Interviewer: The target is a bacterial protein, the cytotoxic translational repressor of a toxin-antitoxin stability system. Its sequence is: MSKRDITFTKQAAKTLLKMPANSARTIRGKIDQLATDPASLANNVTELKGSDYSRLRVGDWRVIFTIDLVVLAIIEIGPRGGVYD

The starting nanobody, numbered sequentially along its chain, is: QWQLVESGGGLVQAGGSLRLSCTASGFTFSGAIFGWYRQTAGNEREWVAFIDDDDDPEYADSVKGRFTISRDNAKNTVYLQMNSLKPEDTAVYYCAALELGRFGDAHWGQGTPVTVSS

Folding the sequences together gives this model.
Amino acid sequence: MSKRDITFTKQAAKTLLKMPANSARTIRGKIDQLATDPASLANNVTELKGSDYSRLRVGDWRVIFTIDLVVLAIIEIGPRGGVYD
Amino acid sequence: QWQLVESGGGLVQAGGSLRLSCTASGFTFSGAIFGWYRQTAGNEREWVAFIDDDDDPEYADSVKGRFTISRDNAKNTVYLQMNSLKPEDTAVYYCAALELGRFGDAHWGQGTPVTVSS
């Protein structure tokens, strides 16, 4: 299967770079999986009501994204318990 | 081919100052986020400071008020001015770069060691 192009907002990129390396590696792996086969992560994905945004759960982290057939756009990354829950 | 080369590390007494430099080549310097990280033996790299493409700096709490990050687009260089150094600042310091709008690992330099003696 072809993998979608992945883009990051400035906020998402900075958050990924600030987190511990193990957490960052795990999140990057899930983002790659999401870009290739989003159905494989369906149990960890919630569509956010009233928007094009979806939320991916990765341990204590949440990834806000949009996705179509060509592009996976990473909008925001943040810890659980924030506005993303 | 991205290249980041750190320099300026060395041995300094507590309370002293040191300026690290990171010279970049092989990419568009002005369109990247640059960061400084440090690592001690047996630990993961920890973030120290960022400077983004709008020249907005951010700092880890442990270095605020003591360290200053800056960039010089004409020289393709990022600096870390480290003042009021403490023994706990002893580490290998790494420069990193990330182009906005692309997925991938940050590009890393080879590191420059800093030792702060008491």
């Amino acid at each position: 299967m072809s993998k979608r192009d992945i883009t990051f907002t400035k906020q998402a990129a900075k958050t990924l770079l600030k987190m511990p390396a193990n957490s960052a590696r795990t999140i990057r792996g899930k983002i790659d999986q999401l870009a290739t086969d989003p159905a494989s992560l369906a149990n960890n994905v919630t569509e956010l009501k009233g928007s094009d945004y979806s939320r991916l759960r990765v341990g204590d982290w949440r990834v806000i994204f949009t996705i179509d057939l060509v592009v996976l756009a990473i909008i925001e990354i943040g810890p659980r318990g924030g506005v993303y829950d | 081919q991205w290249q980041l080369v750190e320099s300026g590390g060395g041995l300094v007494q507590a309370g002293g100052s040191l300026r690290l430099s990171c010279t970049a080549s092989g990419f568009t310097f002005s369109g990247a986020i640059f960061g400084w990280y440090r690592q001690t033996a047996g630990n993961e790299r920890e973030w120290v400071a960022f400077i983004d493409d709008d020249d907005d700096p951010e700092y880890a709490d442990s270095v605020k008020g003591r360290f200053t990050i800056s960039r010089d687009n004409a020289k393709n260089t990022v600096y870390l001015q480290m003042n009021s150094l403490k023994p706990e600042d002893t580490a290998v310091y790494y420069c990193a770069a990330l182009e906005l709008g692309r997925f991938g690992d940050a590009h890393w330099g080879q590191g420059t060691p800093v030792t702060v003696s008491s």

Designer: All structures and outcomes here come from computational prediction, and none is confirmed by experiment.

Interviewer: What does F50Y, in the binder's CDR2, do?

Designer: The modelled interface is essentially unchanged. Phenylalanine lies against the target's K14 and K18, and tyrosine does the same. The ring is preserved and the added hydroxyl finds no evident partner, so the starting sequence remains the working design.

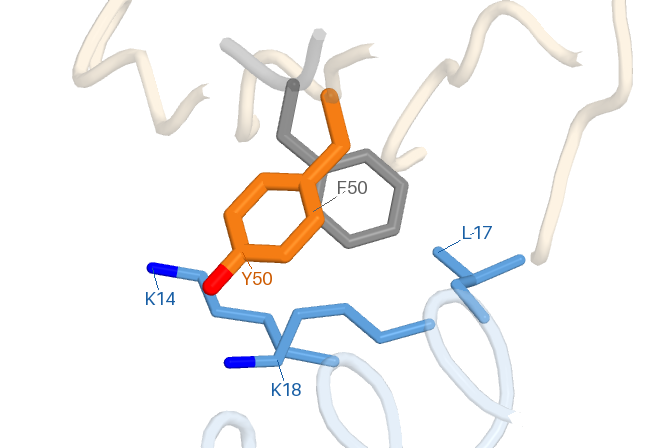
F50Y is shown with the old side chain in gray, the new one in orange, and target residues K14, L17 and K18 in blue. These views use one predicted model apiece and draw its polar contacts as dashes; the text follows the consensus of the predictions, so the two can differ.

Interviewer: What about G101T, in CDR3?

Designer: Predicted binding stays about level. Glycine grazes the target's strand at I6, T7 and F8, whereas threonine brushes only I6. The binder's F103 gains contact with target L16, but there is no net benefit, and glycine stays.

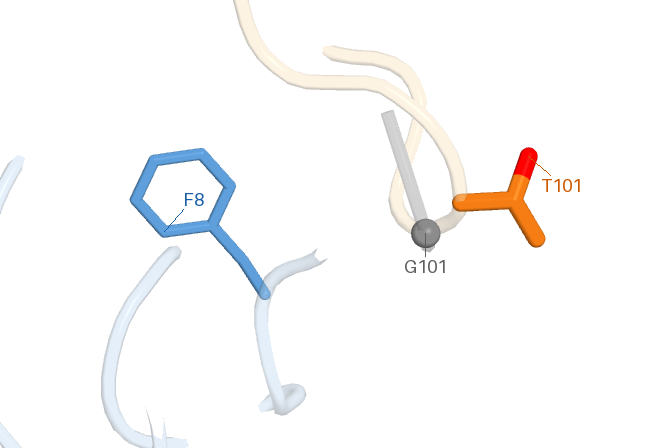
G101T is shown beside target F8.

Interviewer: Suppose F50D in CDR2 comes with F103Y, G104E and A106D in CDR3.

Designer: The modelled interface holds steady, and none is kept. Y103 turns a faint contact into packing against the target's I6, F8 and R28, with a hydrogen bond to its D32, while D106 forms a salt bridge with R28. However, D50 gives up the ring's packing on target K14 and K18, and E104 has no stable partner. The gains and losses may cancel.

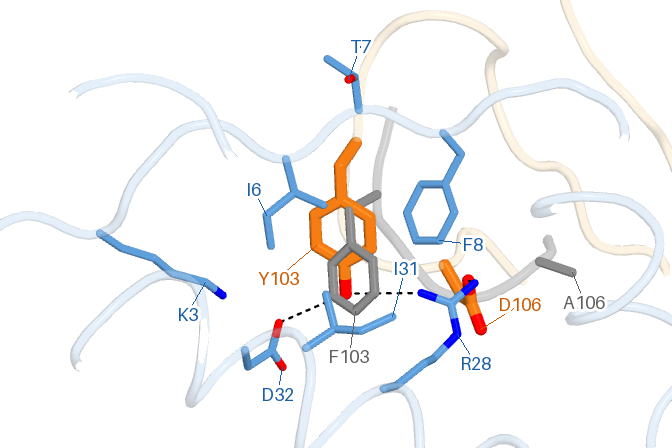
F103Y and A106D are shown with target residues including I6, F8, R28 and D32.

Interviewer: How do D52Y and E58L in CDR2 fare alongside F103H and D105G in CDR3?

Designer: They are predicted to diminish binding sharply and are dropped. In the working design, D52 pairs with the target's K10 and K14, E58 with its K18, and D105 with its R28, while F103 makes only light contact. Removing those acids plausibly spoils the match to a positively charged surface. The variant cannot be placed reliably, so its new contacts are unknown.

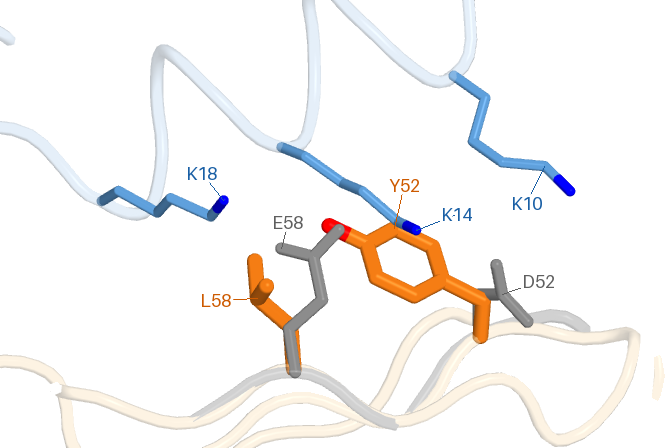
D52Y and E58L are laid onto the earlier design's pose, near target K10, K14 and K18.

Interviewer: And F103S alone?

Designer: It makes no appreciable difference to predicted binding. The ring only skims target I6 and F8, so there seems little to lose. Serine still brushes F8, and the binder's G101 gains a backbone hydrogen bond to that residue, but the working design stays as it is.

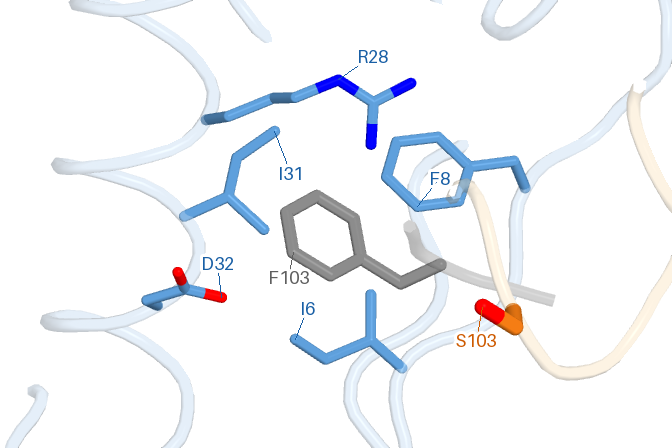
F103S is shown among target I6, F8, R28, I31 and D32.

Interviewer: What happens with D52R in CDR2, plus R102Q, F103M and G104R in CDR3?

Designer: The modelled interface deteriorates, and the variant is set aside. The original CDR3 residues touch the target lightly, but D52 forms salt bridges with target K10 and K14. Arginine would bring positive charge toward those lysines. That is a plausible cause, though the substitutions come together and there is no dependable pose to inspect.

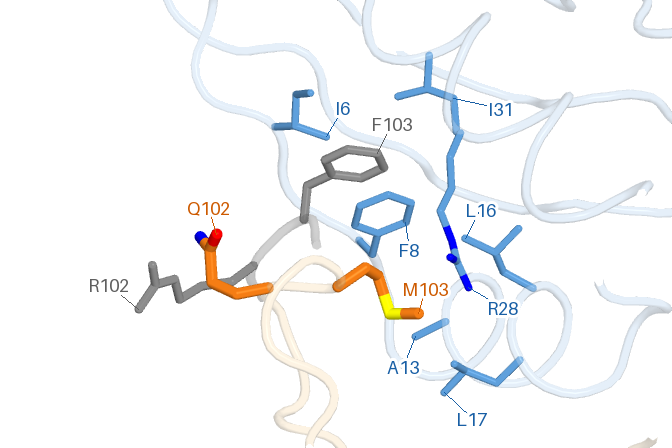
F103M and R102Q are shown with target residues including I6, F8 and R28.

Interviewer: Take D53E in CDR2 with L100A, R102K and D105P in CDR3.

Designer: Predicted binding is much the same, so nothing is adopted. The salt bridges from D53 to target K10 and from D105 to target R28 fade to glancing contacts. Alanine loses L100's packing on that same lysine, and position 102 stays peripheral. The contacts don't explain why this is tolerated, but it suggests that some charge pairs are dispensable.

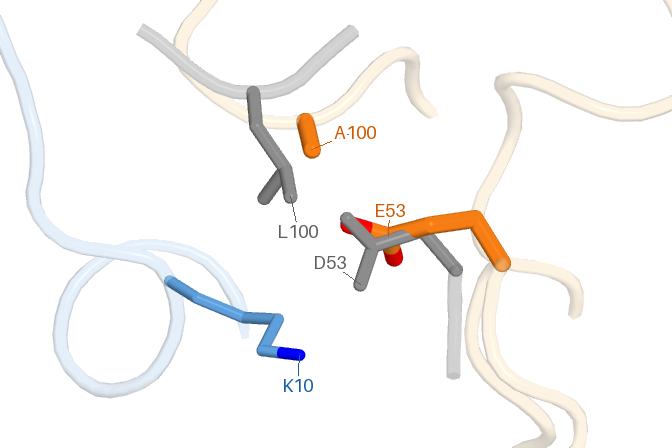
D53E and L100A are shown near target K10.

Interviewer: Does G101A change anything?

Designer: The modelled interface neither improves nor deteriorates. Glycine's faint contacts with target I6, T7 and F8 disappear, and the added methyl group finds no steady partner. Glycine is retained.

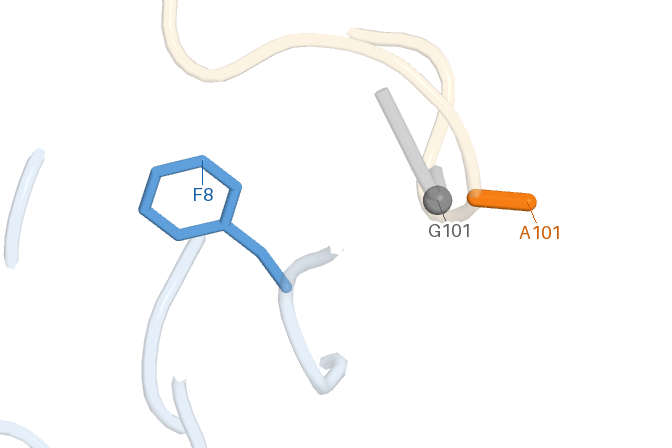
G101A is shown next to target F8.

Interviewer: What about A106L, further along CDR3?

Designer: It is predicted to boost binding, and L106 enters the working design. Alanine and leucine both only graze the target's L17 and R28, so the contacts offer no clear explanation. A larger nonpolar side chain might cover this helical surface better or help settle the loop.

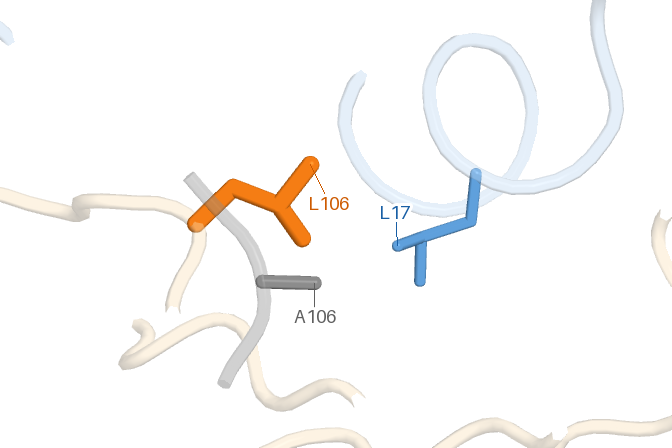
A106L is shown beside target L17.

Interviewer: On that background, what comes of I33L in CDR1, E58D in CDR2, and R102F and L106Q in CDR3?

Designer: The modelled interface deteriorates, so none carries forward. L33 rests on target L17 as isoleucine does, D58 keeps the salt bridge to target K18, and Q106 actually gains packing on L17. In the working design, R102 now makes a backbone hydrogen bond with target I6 and lies against its T7, whereas F102 merely brushes I6. A looser hold on that strand may contribute, as may losing the helpful leucine at 106.

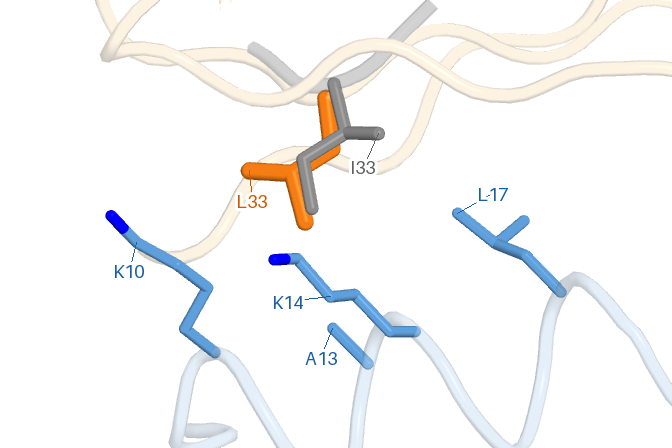
I33L is shown with target K10, A13, K14 and L17.

Interviewer: How does G101T behave with L106 present?

Designer: Predicted binding stays level. Threonine now rests against target T7, which glycine only skims, but the binder's D52 loses its salt bridge to target K10. One may offset the other, and the substitution is not kept.

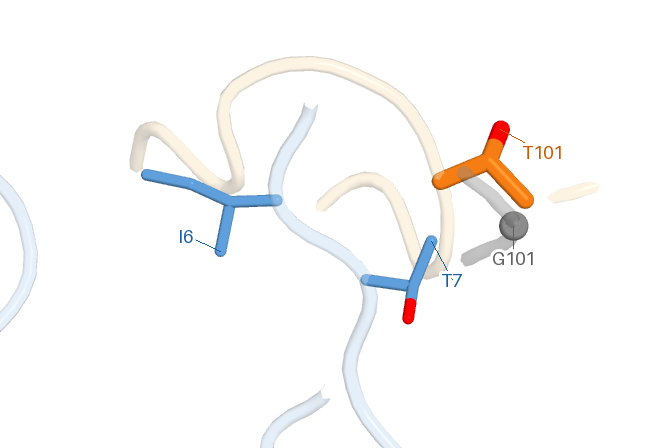
G101T is shown alongside target I6 and T7.

Interviewer: Consider F50Y and E58R in CDR2, with L98I and L106E in CDR3.

Designer: The modelled interface deteriorates severely, and the working design stands. F50 normally covers the target's K14, L17 and K18, L98 sits on its A13 and L17, and E58 pairs with its K18. The variant reverses that acid's charge, changes the branching at 98 and puts a charge in place of nonpolar L106. No trustworthy pose emerges, so blame is uncertain, although F50Y alone is tolerated in the starting design.

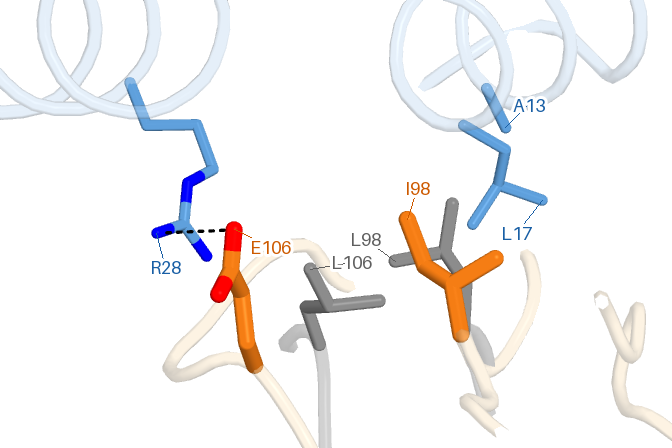
L98I and L106E are shown near target A13, L17 and R28.

Interviewer: What of I33Y, F50Q, D53Q and D105E, spread across all three CDRs?

Designer: Together they are predicted to diminish binding greatly and are discarded. I33 and F50 both lie against target L17, D53 pairs with target K10, and D105 now only grazes target R28. A bulky tyrosine and a polar glutamine could disturb the packing around L17, while Q53 removes a charge. Without a reliable placement, that remains conjecture.

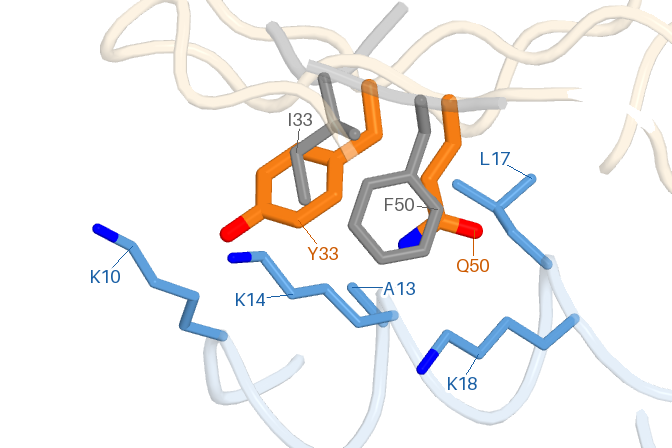
I33Y and F50Q are shown with target K10, A13, K14, L17 and K18.

Interviewer: And E58Y by itself?

Designer: The modelled interface deteriorates. Tyrosine lies against target K14 and hydrogen-bonds to it, but glutamate's salt bridge with target K18 is gone. Because this substitution comes alone, it suggests more directly that negative charge here is worth more than the ring's new contacts. E58 stays.

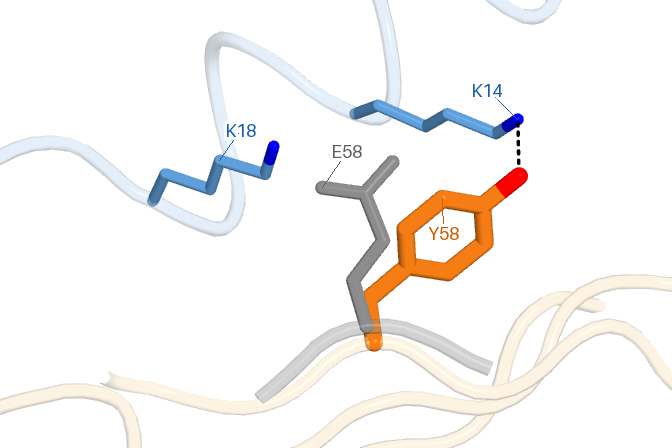
E58Y is shown beside target K14 and K18.

Interviewer: What happens when I33A in CDR1 joins G101T, F103R and D105E in CDR3?

Designer: The modelled interface improves greatly, and all four enter the working design. Alanine draws back from target L17, T101 settles against target T7, and E105 only skims target R28, as aspartate does. The backbone at position 103 trades its hydrogen bond with target I6 for one with R28.

Elsewhere, the binder's L100 gains a backbone hydrogen bond with target F8, L98 reaches target L16, and L106 meets target A24. Framework residue E44 loses its hold on the target's A21 and N22. This looks like a shift in pose that seats CDR3 more closely, perhaps because the smaller residue at 33 makes room. No single substitution can take the credit, and G101T alone is neutral in both earlier backgrounds.

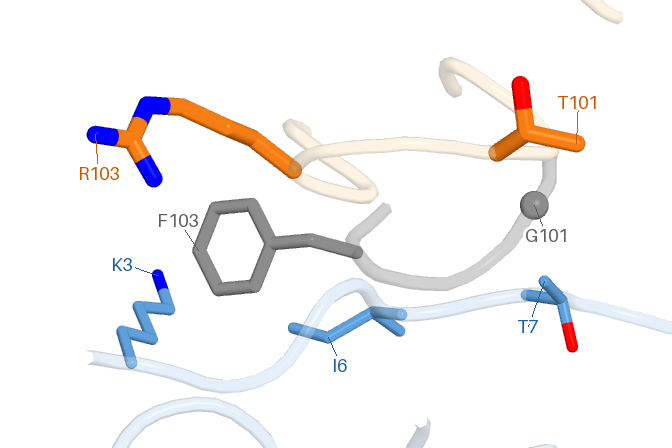
F103R and G101T are shown near target K3, I6 and T7, with the old binder laid onto the new pose.

Interviewer: From there, how does F50Y fare with A96S, L100E and G104R in CDR3?

Designer: That combination is predicted to diminish binding steeply and is not kept. In the working design, F50 lies on target K14 and L17, and A96 brushes L17. The backbones of L100 and G104 hydrogen-bond to target F8 and R28, respectively. New charges could unsettle this loop, especially an arginine replacing flexible glycine near R28, but the variant's pose is too uncertain to tell.

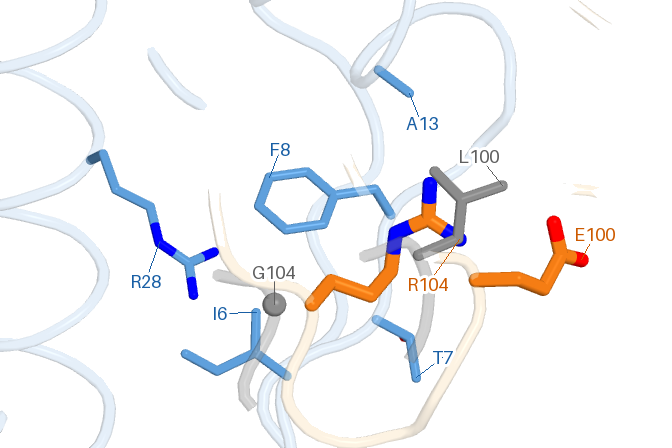
G104R and L100E are shown with target I6, T7, F8, A13 and R28.

Interviewer: What about A33N in CDR1, E58D in CDR2, and E99R and R102G in CDR3?

Designer: The modelled interface deteriorates sharply, so the working design is unchanged. D58 keeps the salt bridges to target K14 and K18, G102 keeps the backbone bond to target I6, and position 99 still grazes target F8. N33 brushes more of the target's helix than alanine does, and framework Y37 loses its packing on target L17. These modest differences don't explain so large a drop. Added positive charge or a more flexible loop might contribute.

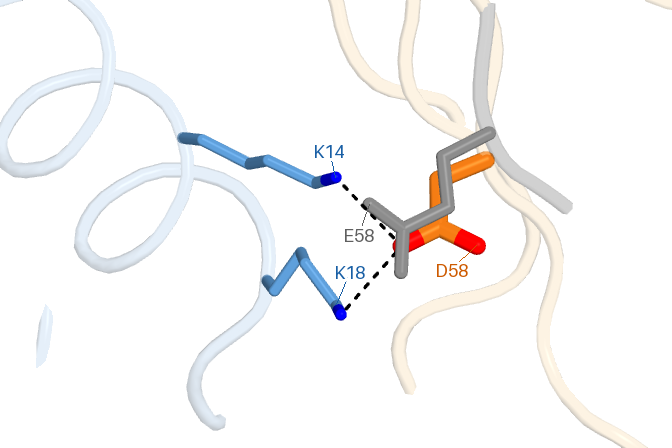
E58D is shown next to target K14 and K18.

Interviewer: What does T101I do?

Designer: It is predicted to diminish binding, so threonine stays. T101 rests on target T7, whereas isoleucine only skims that residue and neighbouring I6. Both side chains branch close to the backbone, so threonine's smaller size or its hydroxyl may be what suits this spot.

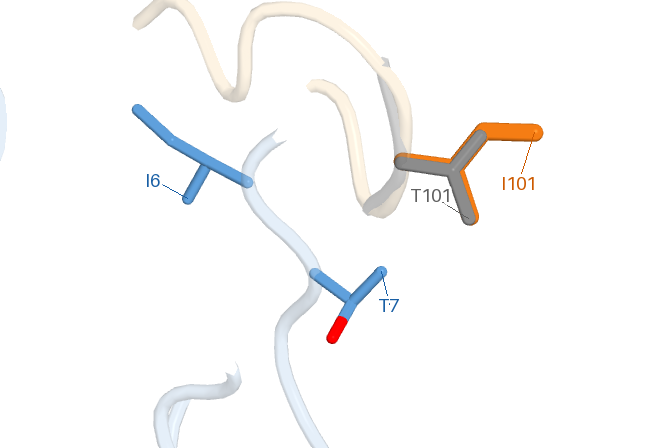
T101I is shown alongside target I6 and T7.

Interviewer: And E58K, back in CDR2?

Designer: The modelled interface deteriorates, and glutamate is retained. E58 lies against target K14 and forms salt bridges with it and K18, while lysine keeps only a faint touch on K14. The binder's F50 gains contact with target A13, evidently too little to compensate. As with tyrosine here, losing the acid is the likely cause, and lysine may add repulsion.

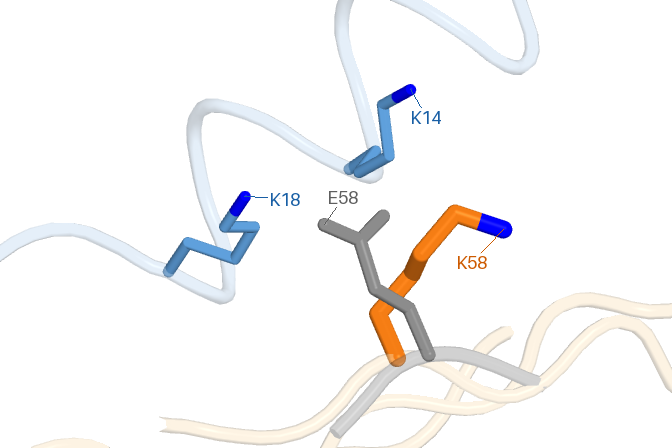
E58K is shown near target K14 and K18.

Interviewer: Which design comes out best overall?

Designer: The one carrying I33A, G101T, F103R, D105E and A106L. Its modelled interface improves greatly over the start, though confidence in that interface is only moderate. Its sequence is: QWQLVESGGGLVQAGGSLRLSCTASGFTFSGAAFGWYRQTAGNEREWVAFIDDDDDPEYADSVKGRFTISRDNAKNTVYLQMNSLKPEDTAVYYCAALELTRRGELHWGQGTPVTVSS

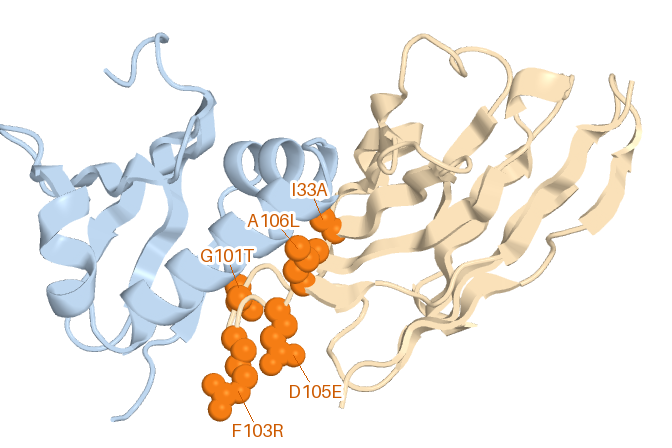
The whole final complex is shown with the target in pale blue, the binder in pale orange, and side chains that differ from the start as orange spheres.

Interviewer: So what does this target want from a binder?

Designer: The predictions favor acidic CDR2 side chains facing the target's helical lysines. D53 and D54 pair with its K10, and E58 with its K14 and K18. Glutamate at 58 has the firmest support, since either tyrosine or lysine there is predicted to diminish binding.

They also favor nonpolar and aromatic cover for the target's helices. The binder's Y37, F50 and L98 gather around target L17, and L98 extends to the target's F8, A13 and L16. Framework W47 rests on target K18, and W108 on target A21 and R25. Leucine at 106, preferred to alanine, ends up against target A24 and R28.

CDR3 holds on largely through its backbone, with L100 and R102 bonding to the target's strand at F8 and I6, and R103 and G104 to its R28. Loop shape therefore probably matters, and threonine suits position 101 better than isoleucine. Alanine at 33, arginine at 103 and glutamate at 105 are supported only as part of a group.

The predictions argue most directly against removing or reversing the charge at 58. Replacing D52 with a bulky or positive residue, putting a large ring at 33, or adding charges at 100 and 104 together also looks risky, though those warnings come only from combined substitutions.